Interviewer: What chemical problem does this site pose?

Designer: The target is MIP18 family-like domain-containing protein, and the sequence here may be one domain of it. The site is a greasy, aromatic surface with charge scattered around it. Target loops offer I21, M51, F52, P84 and W85, and target helices add P87, F98, F102 and Y110. Nearby sit acidic D82, E109 and E116, with basic R118. A binder has to cover the greasy part while placing its own charges beside the right partners. Every structure and every binding effect here is a computed prediction, not a measurement.

Interviewer: What are the two chains?

Designer: The binder is a nanobody, and its numbers simply count along the chain shown.

Target: MSEDLKKKVIEALETVTDPEIGIDVYNLGLIYDIRVVDEKTVKIAMSLTTMFCPLAATLPLMIIDVLKEKLGVDADVDIVYDPPWTPLRMTEKGRQMFKERFGYDIVEEYAKSTQEARE
Starting nanobody: QVQLVESGGGLVQAGGSLRLSCAASGFTVSRYALYWYRQAPGKEREWVAAIDEDSGETRYADSVKGRFTISRDNAKNTVYLQMNSLKPEDTAVYYCNVYPYIGGILNRPYWGQGTQVTVSA

Folding the sequences together gives this model.
């Protein structure tokens, strides 16, 4: 039962798009945790692609509205700054959407930077 | 070419202070969020502090809040970490990091080589 609701929550989150990036919050890997409290209540921990994102107040409200509208679910959404988001959290679908939209593979570029750390 | 060079590390007694510097080249520090991370032996690298590009807004990990201050000097293209009331658990290699935001000139994060901080009991 809670896993069925979690799947529906994920499907709803896939309709919530970061307006600067044009990719949904789930495939960007911004959702750190989804906890089902009961049949009508969930808690969501999420982050942002940058620590000082101007959308910090906006995205949680969009998520709350979508979950209420699509599922009748009340969501408590918290922003987590530690650990900071990295592109490694993107799903494969999100990685492909990013490549199509921006013309480069941010996951691959992030991996290259970790190989260049420490000399 | 983008480069970050940390300095100012050393050995200090508990309760003491150090100021770390991160000199940047190849980009303008005021146009990117800048970060300090640290890594103790046998542990994963952990975030310490961040400073916002234009506004200068700062954020800190709970373990250092009230003791550490991140700042920057745009004229010198340098970011600082003032570390006060140092504890032995602050012993680590400290790294400066610039992280790109989507649509920016930088397309990946860059790290400095690190500077060692050792806090003796």
């Amino acid at each position: 039962m809670s896993e069925d609701l979690k799947k529906k929550v994920i499907e709803a989150l896939e309709t919530v798009t970061d307006p600067e990036i044009g990719i949904d919050v789930y495939n960007l890997g911004l959702i750190y945790d989804i906890r089902v409290v009961d049949e009508k209540t969930v808690k969501i921990a999420m982050s942002l692609t940058t620590m000082f994102c101007p959308l910090a107040a906006t995205l949680p409200l969009m998520i709350i509205d979508v979950l209420k509208e699509k599922l009748g679910v009340d969501a408590d959404v918290d922003i987590v700054y530690d650990p900071p988001w990295t592109p490694l959290r993107m799903t494969e679908k999100g990685r492909q959407m990013f490549k199509e939209r921006f013309g480069y593979d941010i996951v691959e570029e992030y991996a290259k930077s970790t190989q260049e750390a420490r000399e | 070419q983008v480069q970050l060079v940390e300095s100012g590390g050393g050995l200090v007694q508990a309760g003491g202070s150090l100021r770390l510097s991160c000199a940047a080249s190849g980009f303008t520090v005021s146009r990117y969020a800048l970060y300090w991370y640290r890594q103790a032996p046998g542990k994963e690298r952990e975030w310490v502090a961040a400073i916002d590009e234009d506004s200068g807004e700062t954020r800190y990990a709970d373990s250092v809040k009230g003791r550490f201050t991140i700042s920057r000097d745009n004229a010198k293209n340098t970011v600082y970490l003032q570390m006060n009331s140092l504890k032995p658990e602050d012993t680590a290699v400290y790294y400066c990091n610039v992280y790109p935001y989507i649509g920016g000139i930088l397309n990946r994060p860059y790290w400095g080589q690190g500077t060692q901080v050792t806090v003796s009991a």

Interviewer: Start with R59Q and Y99M together. They would impair recognition of the target. True?

Designer: In the starting model, R59 in CDR2 packs on the target's M51, F52 and Y81, while Y99 in CDR3 packs on W85, P87 and Y110. True: recognition is predicted to be impaired, and the working design stays as it is. The new model has no trustworthy pose, so the new contacts can't be read. One likely factor is that Q59 loses arginine's charge and M99 loses an aromatic ring, but the pair can't be separated.

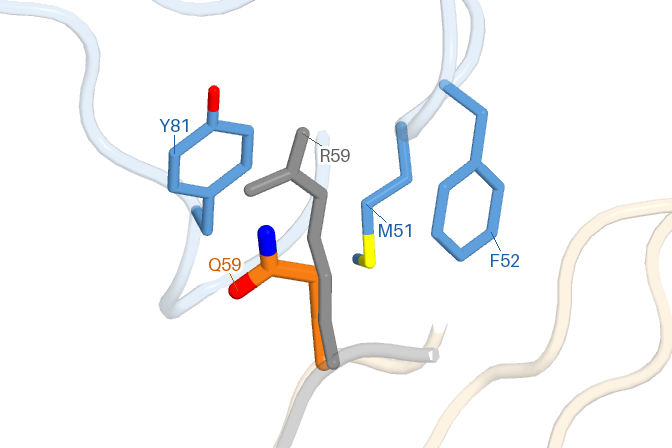
R59Q in close-up, with the old side chain gray, the new one orange and target residues M51, F52 and Y81 blue. Here and below, any dashes link polar atoms that lie close in one sampled model; some don't hold up in repeat predictions, and the text doesn't count them.

Interviewer: What does R59I with R108K do to the binder's predicted affinity?

Designer: R59 has the contacts just described. R108, late in CDR3, forms a salt bridge with the target's E116. The pair is expected to lower affinity, so neither change is kept. Again the placement is too uncertain to interpret. Lysine keeps the positive charge at 108, whereas I59 gives one up, which may matter, though the step doesn't isolate it.

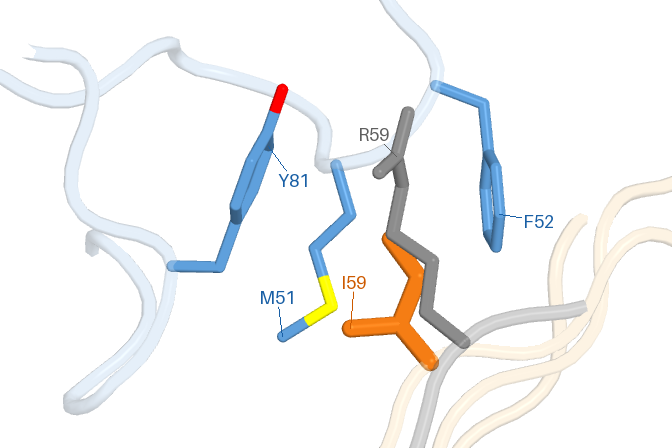
R59I in close-up, with target residues M51, F52 and Y81.

Interviewer: Any predicted binding penalty from D52G, T58I, R59K and Y99L?

Designer: Three of these are in CDR2: D52 packs on the target's F52, T58 only grazes that same residue, and R59 spans M51, F52 and Y81. Y99 is the CDR3 aromatic resting on W85, P87 and Y110. Yes, a penalty is predicted, and the working design is unchanged. The model can't place the new side chains reliably. K59 preserves charge, so charge alone probably doesn't rescue this combination; the loss of the Y99 ring may contribute.

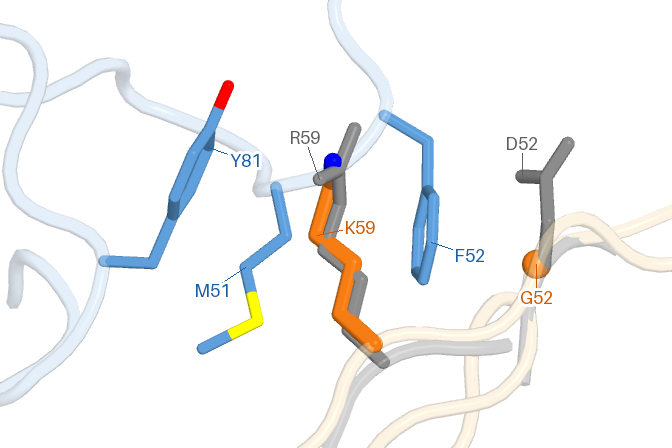
R59K and D52G in close-up, with target residues M51, F52 and Y81.

Interviewer: A33D and G103R would impair recognition. True?

Designer: A33 in CDR1 packs on the target's F52, and G103 in CDR3 has no lasting contact. Not true; recognition is predicted to improve, and both changes carry forward. D33 still covers F52, and R103 now packs on the target's E20. Opposite charges there plausibly help, although the binder's D62 also comes near the target's D82, a like-charge pairing.

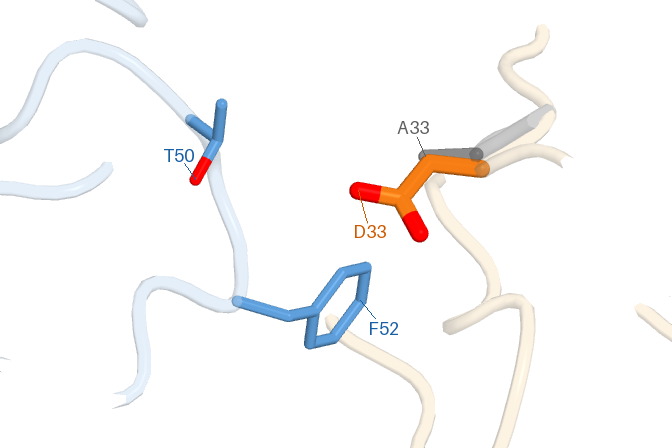
A33D in close-up, with target residues T50 and F52.

Interviewer: What do D52Y, R59H, I102V and N107Y do to predicted affinity?

Designer: In the working design, D52 packs on the target's F52. R59 packs on M51, F52 and Y81, and its side chain hydrogen-bonds to the backbone of M51. In CDR3, I102 packs on I21 and N107 brushes Y104. Together the changes lower predicted affinity by a large margin, so all four are dropped. No dependable pose remains to show why. The added bulk of Y52 and Y107 may be hard to fit, but that is a guess about a crowded step.

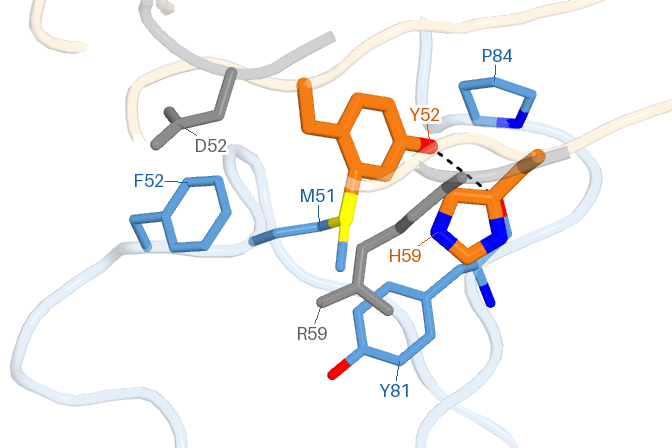
D52Y and R59H in close-up, with target residues M51, F52, Y81 and P84.

Interviewer: Any expected penalty from R103K and R108N?

Designer: R103 packs on the target's E20, and R108 holds the salt bridge to E116. Yes, a penalty is predicted, and both arginines stay. K103 finds no lasting contact, while N108 packs on the target's E109 instead. Asparagine is neutral and can't form the salt bridge, a likely part of the loss.

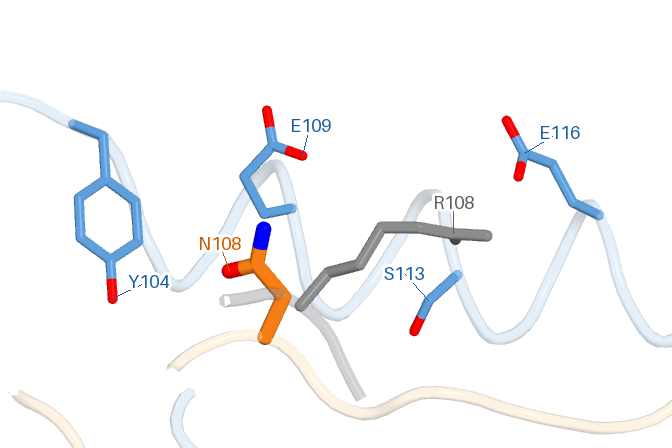
R108N in close-up, with target residues Y104, E109, S113 and E116.

Interviewer: G56S and L106P would impair recognition. True?

Designer: G56, in CDR2, touches nothing on the target for long. L106, in CDR3, uses its backbone to hydrogen-bond to Y104. Not true; the pair is predicted to improve recognition and joins the working design. P106 keeps that bond and packs on the target's I21, W85 and F98. S56 remains without a contact. Greasy contact from the proline is the likelier source of the gain, though the two aren't tested apart.

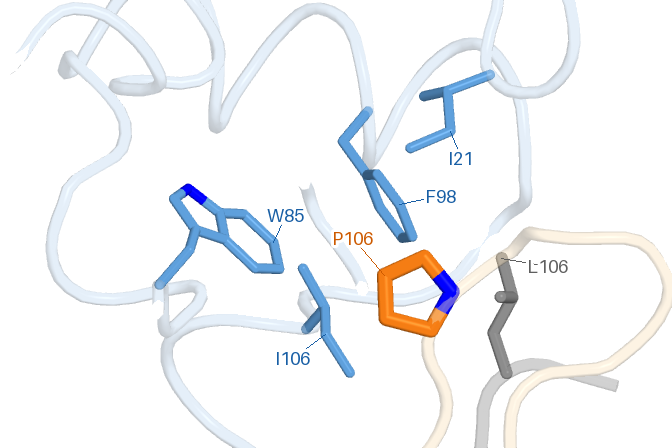
L106P in close-up, the old binder laid onto the new pose, with target residues I21, W85, F98 and I106.

Interviewer: What do Y99P and P109A do to predicted affinity?

Designer: Y99 now packs on the target's P87 and Y110. P109 packs on Y110 and S113, with a backbone hydrogen bond to S113. The changes raise predicted affinity, and both carry forward. P99 has no steady contact, and A109 keeps only Y110. Elsewhere, P100 gains P87 and Y110 and Y35 gains P84, but the R59 and Y101 hydrogen bonds to the target's backbone disappear. With contacts both gained and lost, the contacts don't clearly explain the improvement.

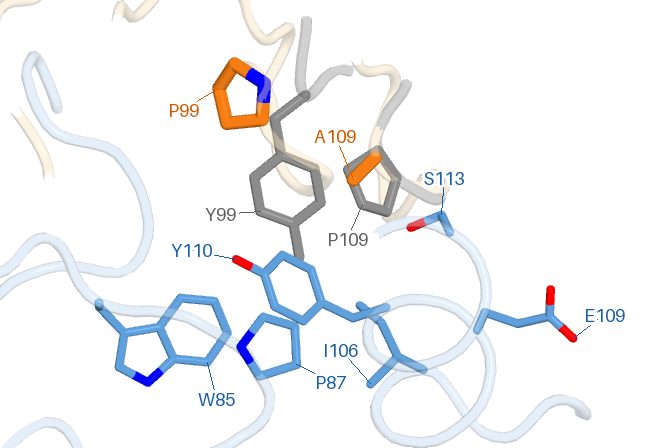
Y99P and P109A in close-up, with target residues W85, P87, I106, E109, Y110 and S113.

Interviewer: Any predicted penalty from I51F with G104T?

Designer: I51 in CDR2 makes only marginal contact with the target's F52, and G104 in CDR3 has no steady partner. Yes, a large one, so the working design doesn't move. F51 touches F52 just as lightly, and T104 gains nothing. The contacts don't account for the drop; extra bulk at either position is one possibility.

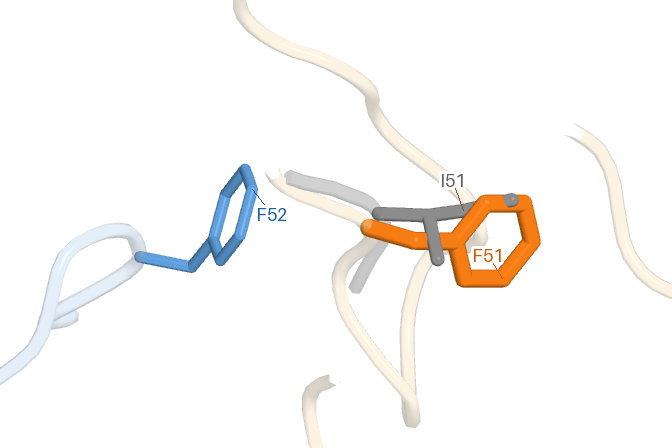
I51F in close-up, with target residue F52.

Interviewer: I51V and E57A would impair recognition. True?

Designer: I51 grazes the target's F52, and E57, also in CDR2, packs on it. Not true; recognition is predicted to stay about steady, and neither change is adopted. V51 and A57 keep the same partner. Apparently this edge of F52 doesn't depend on the glutamate's charge.

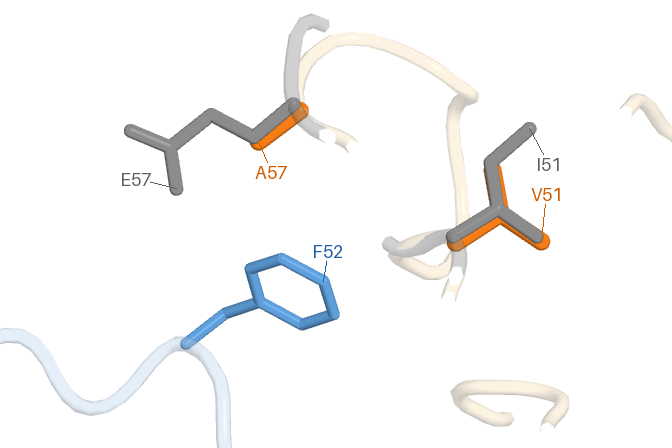
I51V and E57A in close-up, with target residue F52.

Interviewer: What do I102L and A109F do to predicted affinity?

Designer: By now I102 has no lasting target contact, and A109 packs on the target's Y110. The pair lowers predicted affinity sharply, so both are discarded. Yet contacts increase: L102 skims E20, I21 and F102, and F109 packs on P87, I106, E109, Y110 and S113. More touching doesn't mean better predicted binding here. The large phenylalanine may disturb its surroundings, since P100 loses Y110, but the blame can't be assigned.

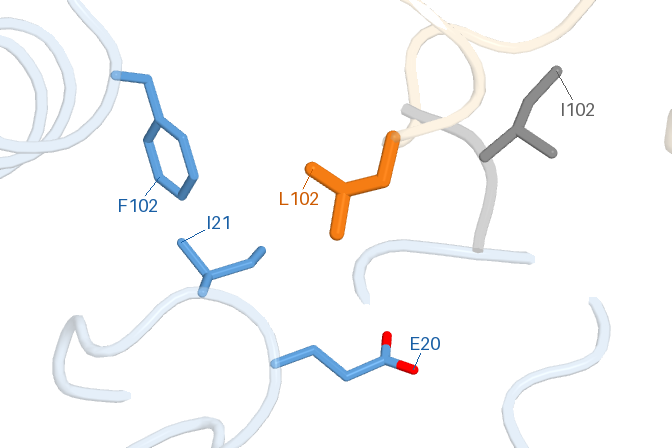
I102L in close-up, the old binder laid onto the new pose, with target residues E20, I21 and F102.

Interviewer: Any expected penalty from D33T and I51V?

Designer: D33 packs on the target's F52, while I51 barely reaches it. There is no meaningful penalty, and no bonus either, so the working design stands. T33 and V51 keep those contacts. A negative charge at 33 therefore seems optional in this setting.

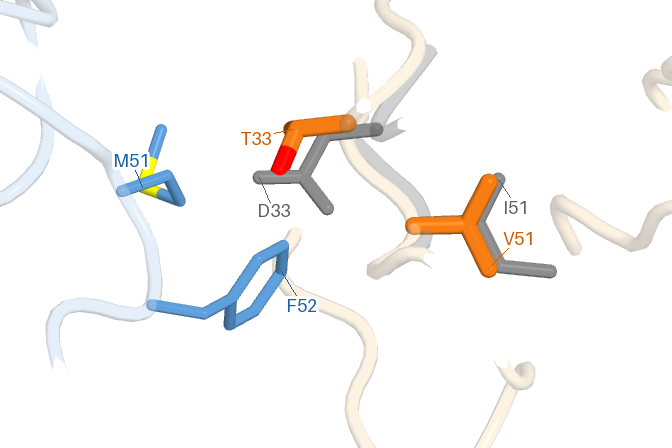
D33T and I51V in close-up, with target residues M51 and F52.

Interviewer: Y35S and R59Y would impair recognition. True?

Designer: Y35 in CDR1 packs on the target's M51 and P84, and its side chain hydrogen-bonds to the backbone of M51. R59 covers M51, F52 and Y81. True, and the predicted impairment is large; both original residues stay. The new complex has no reliable placement. Serine is much smaller than tyrosine and has no ring, so lost greasy cover is a reasonable suspicion, with R59Y confounding it.

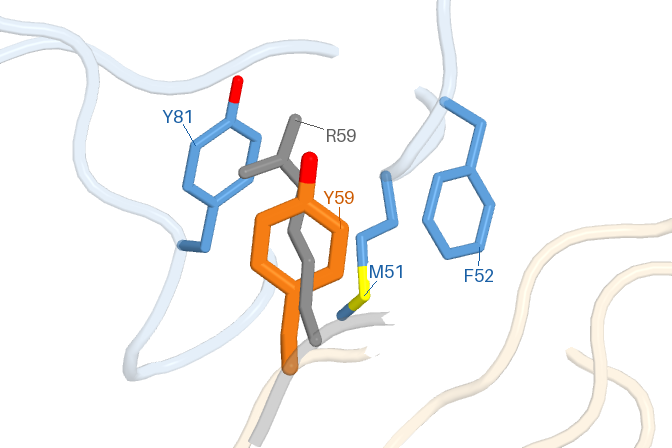
R59Y in close-up, with target residues M51, F52 and Y81.

Interviewer: What do I102Q and A109T do to predicted affinity?

Designer: I102 is still without a steady contact, and A109 packs on the target's Y110. Nothing meaningful: predicted affinity holds about level, and neither change is taken up. Q102 remains unattached, while T109 keeps Y110 and adds a backbone hydrogen bond to S113. A polar side chain at 102 is plausibly tolerated because it isn't buried against the target.

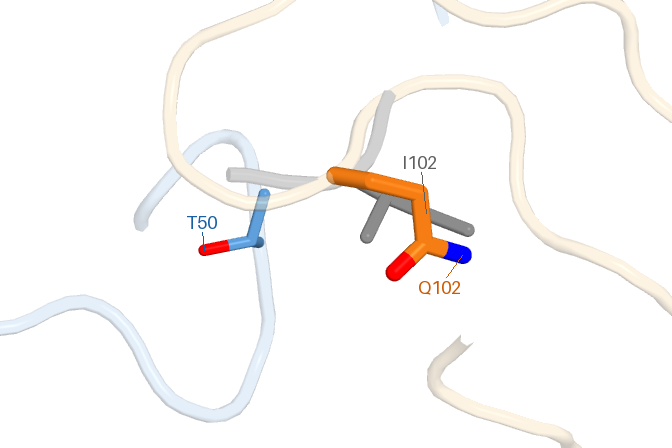
I102Q in close-up, with target residue T50.

Interviewer: Any predicted penalty from D52N, D54S, Y101V and N107V?

Designer: D52 packs on the target's F52, and N107 brushes Y104 and I106. D54 in CDR2 and Y101 in CDR3 have no steady contact. None; it's a predicted bonus, and all four changes enter the working design. N52 keeps F52, and V101 packs on T49 and W85. D33 gains a hydrogen bond to T50, and R59 regains one to the backbone of M51. Greasy V101 suits W85, a plausible contribution, but the four arrive together.

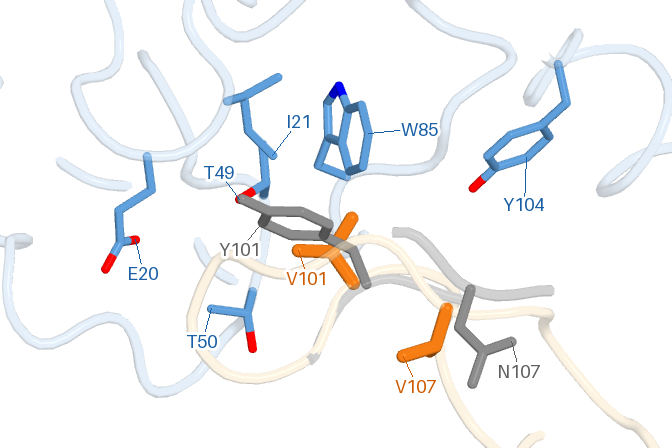
Y101V and N107V in close-up, with target residues E20, I21, T49, T50, W85 and Y104.

Interviewer: P100E and I102R would impair recognition. True?

Designer: P100 in CDR3 packs on the target's P87 and Y110; I102 has no lasting partner. Not true; predicted recognition improves, and both changes carry forward. The pose shifts. Neither E100 nor R102 holds a steady contact, but G104 gains a backbone hydrogen bond to T49 and I105 packs on I21. V101 trades T49 and W85 for T50. These mixed changes don't fully explain the gain.

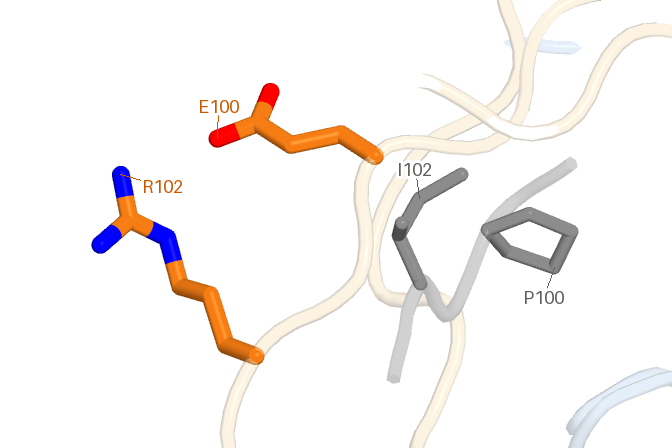
P100E and I102R in close-up, the old binder laid onto the new pose, with no target residue near enough to draw.

Interviewer: What do N52D, R59V, I105L and P106L do to predicted affinity?

Designer: N52 packs on the target's F52, and R59 on M51, F52 and Y81. In CDR3, I105 packs on I21, W85 and I106, and P106 on W85. Predicted affinity falls far, so none is kept. D52 retains F52, but V59 loses M51. L105 and L106 actually touch more of the target, and R108 gains a salt bridge with E109. The loss of arginine's charge and reach at 59 is a candidate cause, not an isolated one.

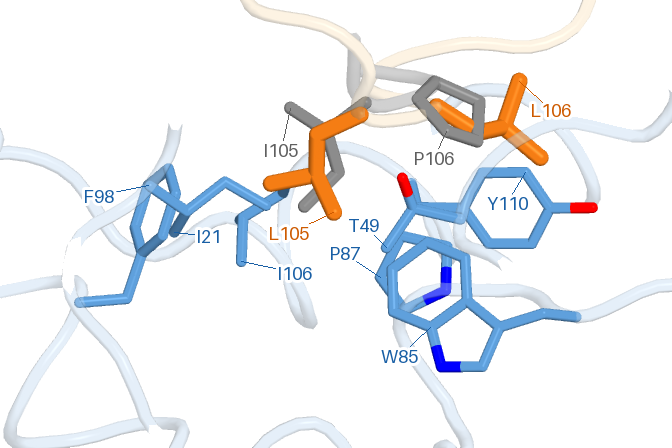
I105L and P106L in close-up, with target residues I21, T49, W85, P87, F98, I106 and Y110.

Interviewer: Any expected penalty from T28S and P99D?

Designer: Neither T28 in CDR1 nor P99 in CDR3 has a steady target contact. None, and no bonus either; the working design remains. D99 gains a hydrogen bond to the target's Y110, while Y35 loses P84 and W111 loses T114. Those gains and losses may roughly cancel.

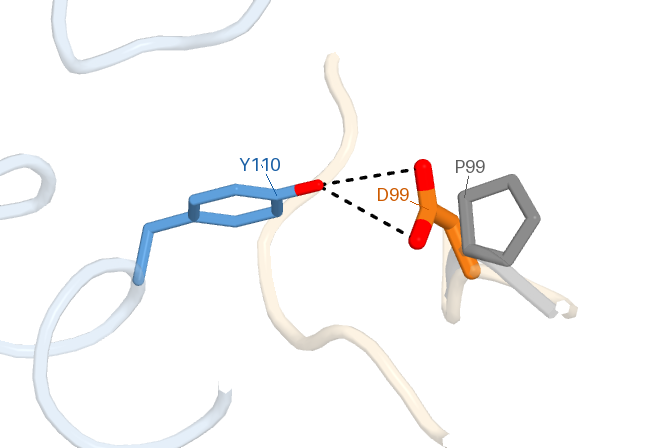
P99D in close-up, with target residue Y110.

Interviewer: R31T and Y32H would impair recognition. True?

Designer: Both residues are in CDR1, and neither has a steady contact with the target. Not true; predicted recognition stays about steady, and the changes aren't adopted. T31 and H32 make no steady contact either, which fits the flat result.

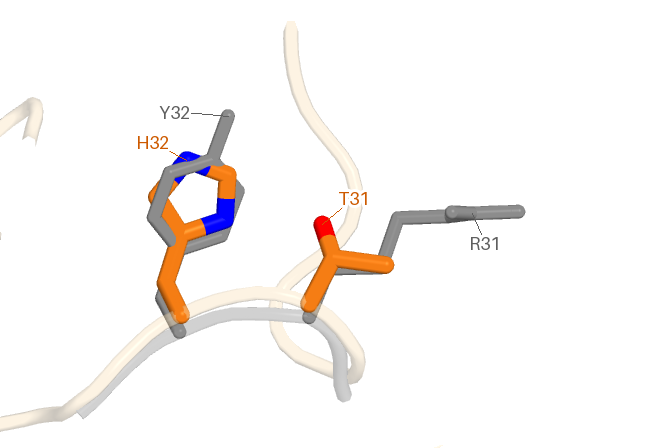
R31T and Y32H in close-up, with no target residue near enough to draw.

Interviewer: So which design is the overall best?

Designer: It is the working design that took in P100E and I102R, on top of the earlier kept changes. It is predicted to bind far better than the start, and its modelled interface is confident. Whether it really binds is unknown.

Best nanobody: QVQLVESGGGLVQAGGSLRLSCAASGFTVSRYDLYWYRQAPGKEREWVAAINESSSETRYADSVKGRFTISRDNAKNTVYLQMNSLKPEDTAVYYCNVPEVRRGIPVRAYWGQGTQVTVSA

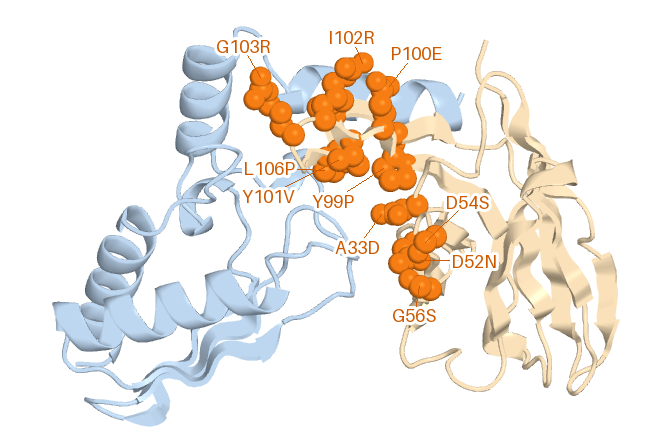
The whole complex, target pale blue and binder pale orange, with side chains that differ from the start as orange spheres.

Interviewer: What does this target want from a binder?

Designer: The predictions favor a greasy, aromatic platform against the target's M51, F52 and P84. Binder Y35 and W47 supply much of it, with A50 and N52 adding contact at F52. R59 ties this region to Y81. Every step that replaces R59 fares worse, whether with Q, I, K, H, Y or V, so keeping it is the safest reading, even though other changes always come along.

In CDR3, the predictions favor compact greasy residues: V101 against T50, I105 against I21, W85 and I106, and P106 against W85. R108 suits acidic E116, and both steps that replace it do worse, again in company. At 109, small A sits well beside Y110, and T is tolerated in its one pairing, while the step with F does far worse.

Some positions are freer. Position 51 accepts V but is doubtful with F, and 33 takes D or T. Position 102 tolerates Q and R, which fits its lack of steady contact. What to avoid is giving up R59 or R108, adding bulk at 51 or 109, and judging a change by contact alone, because some steps that gain contacts are still predicted to bind far worse.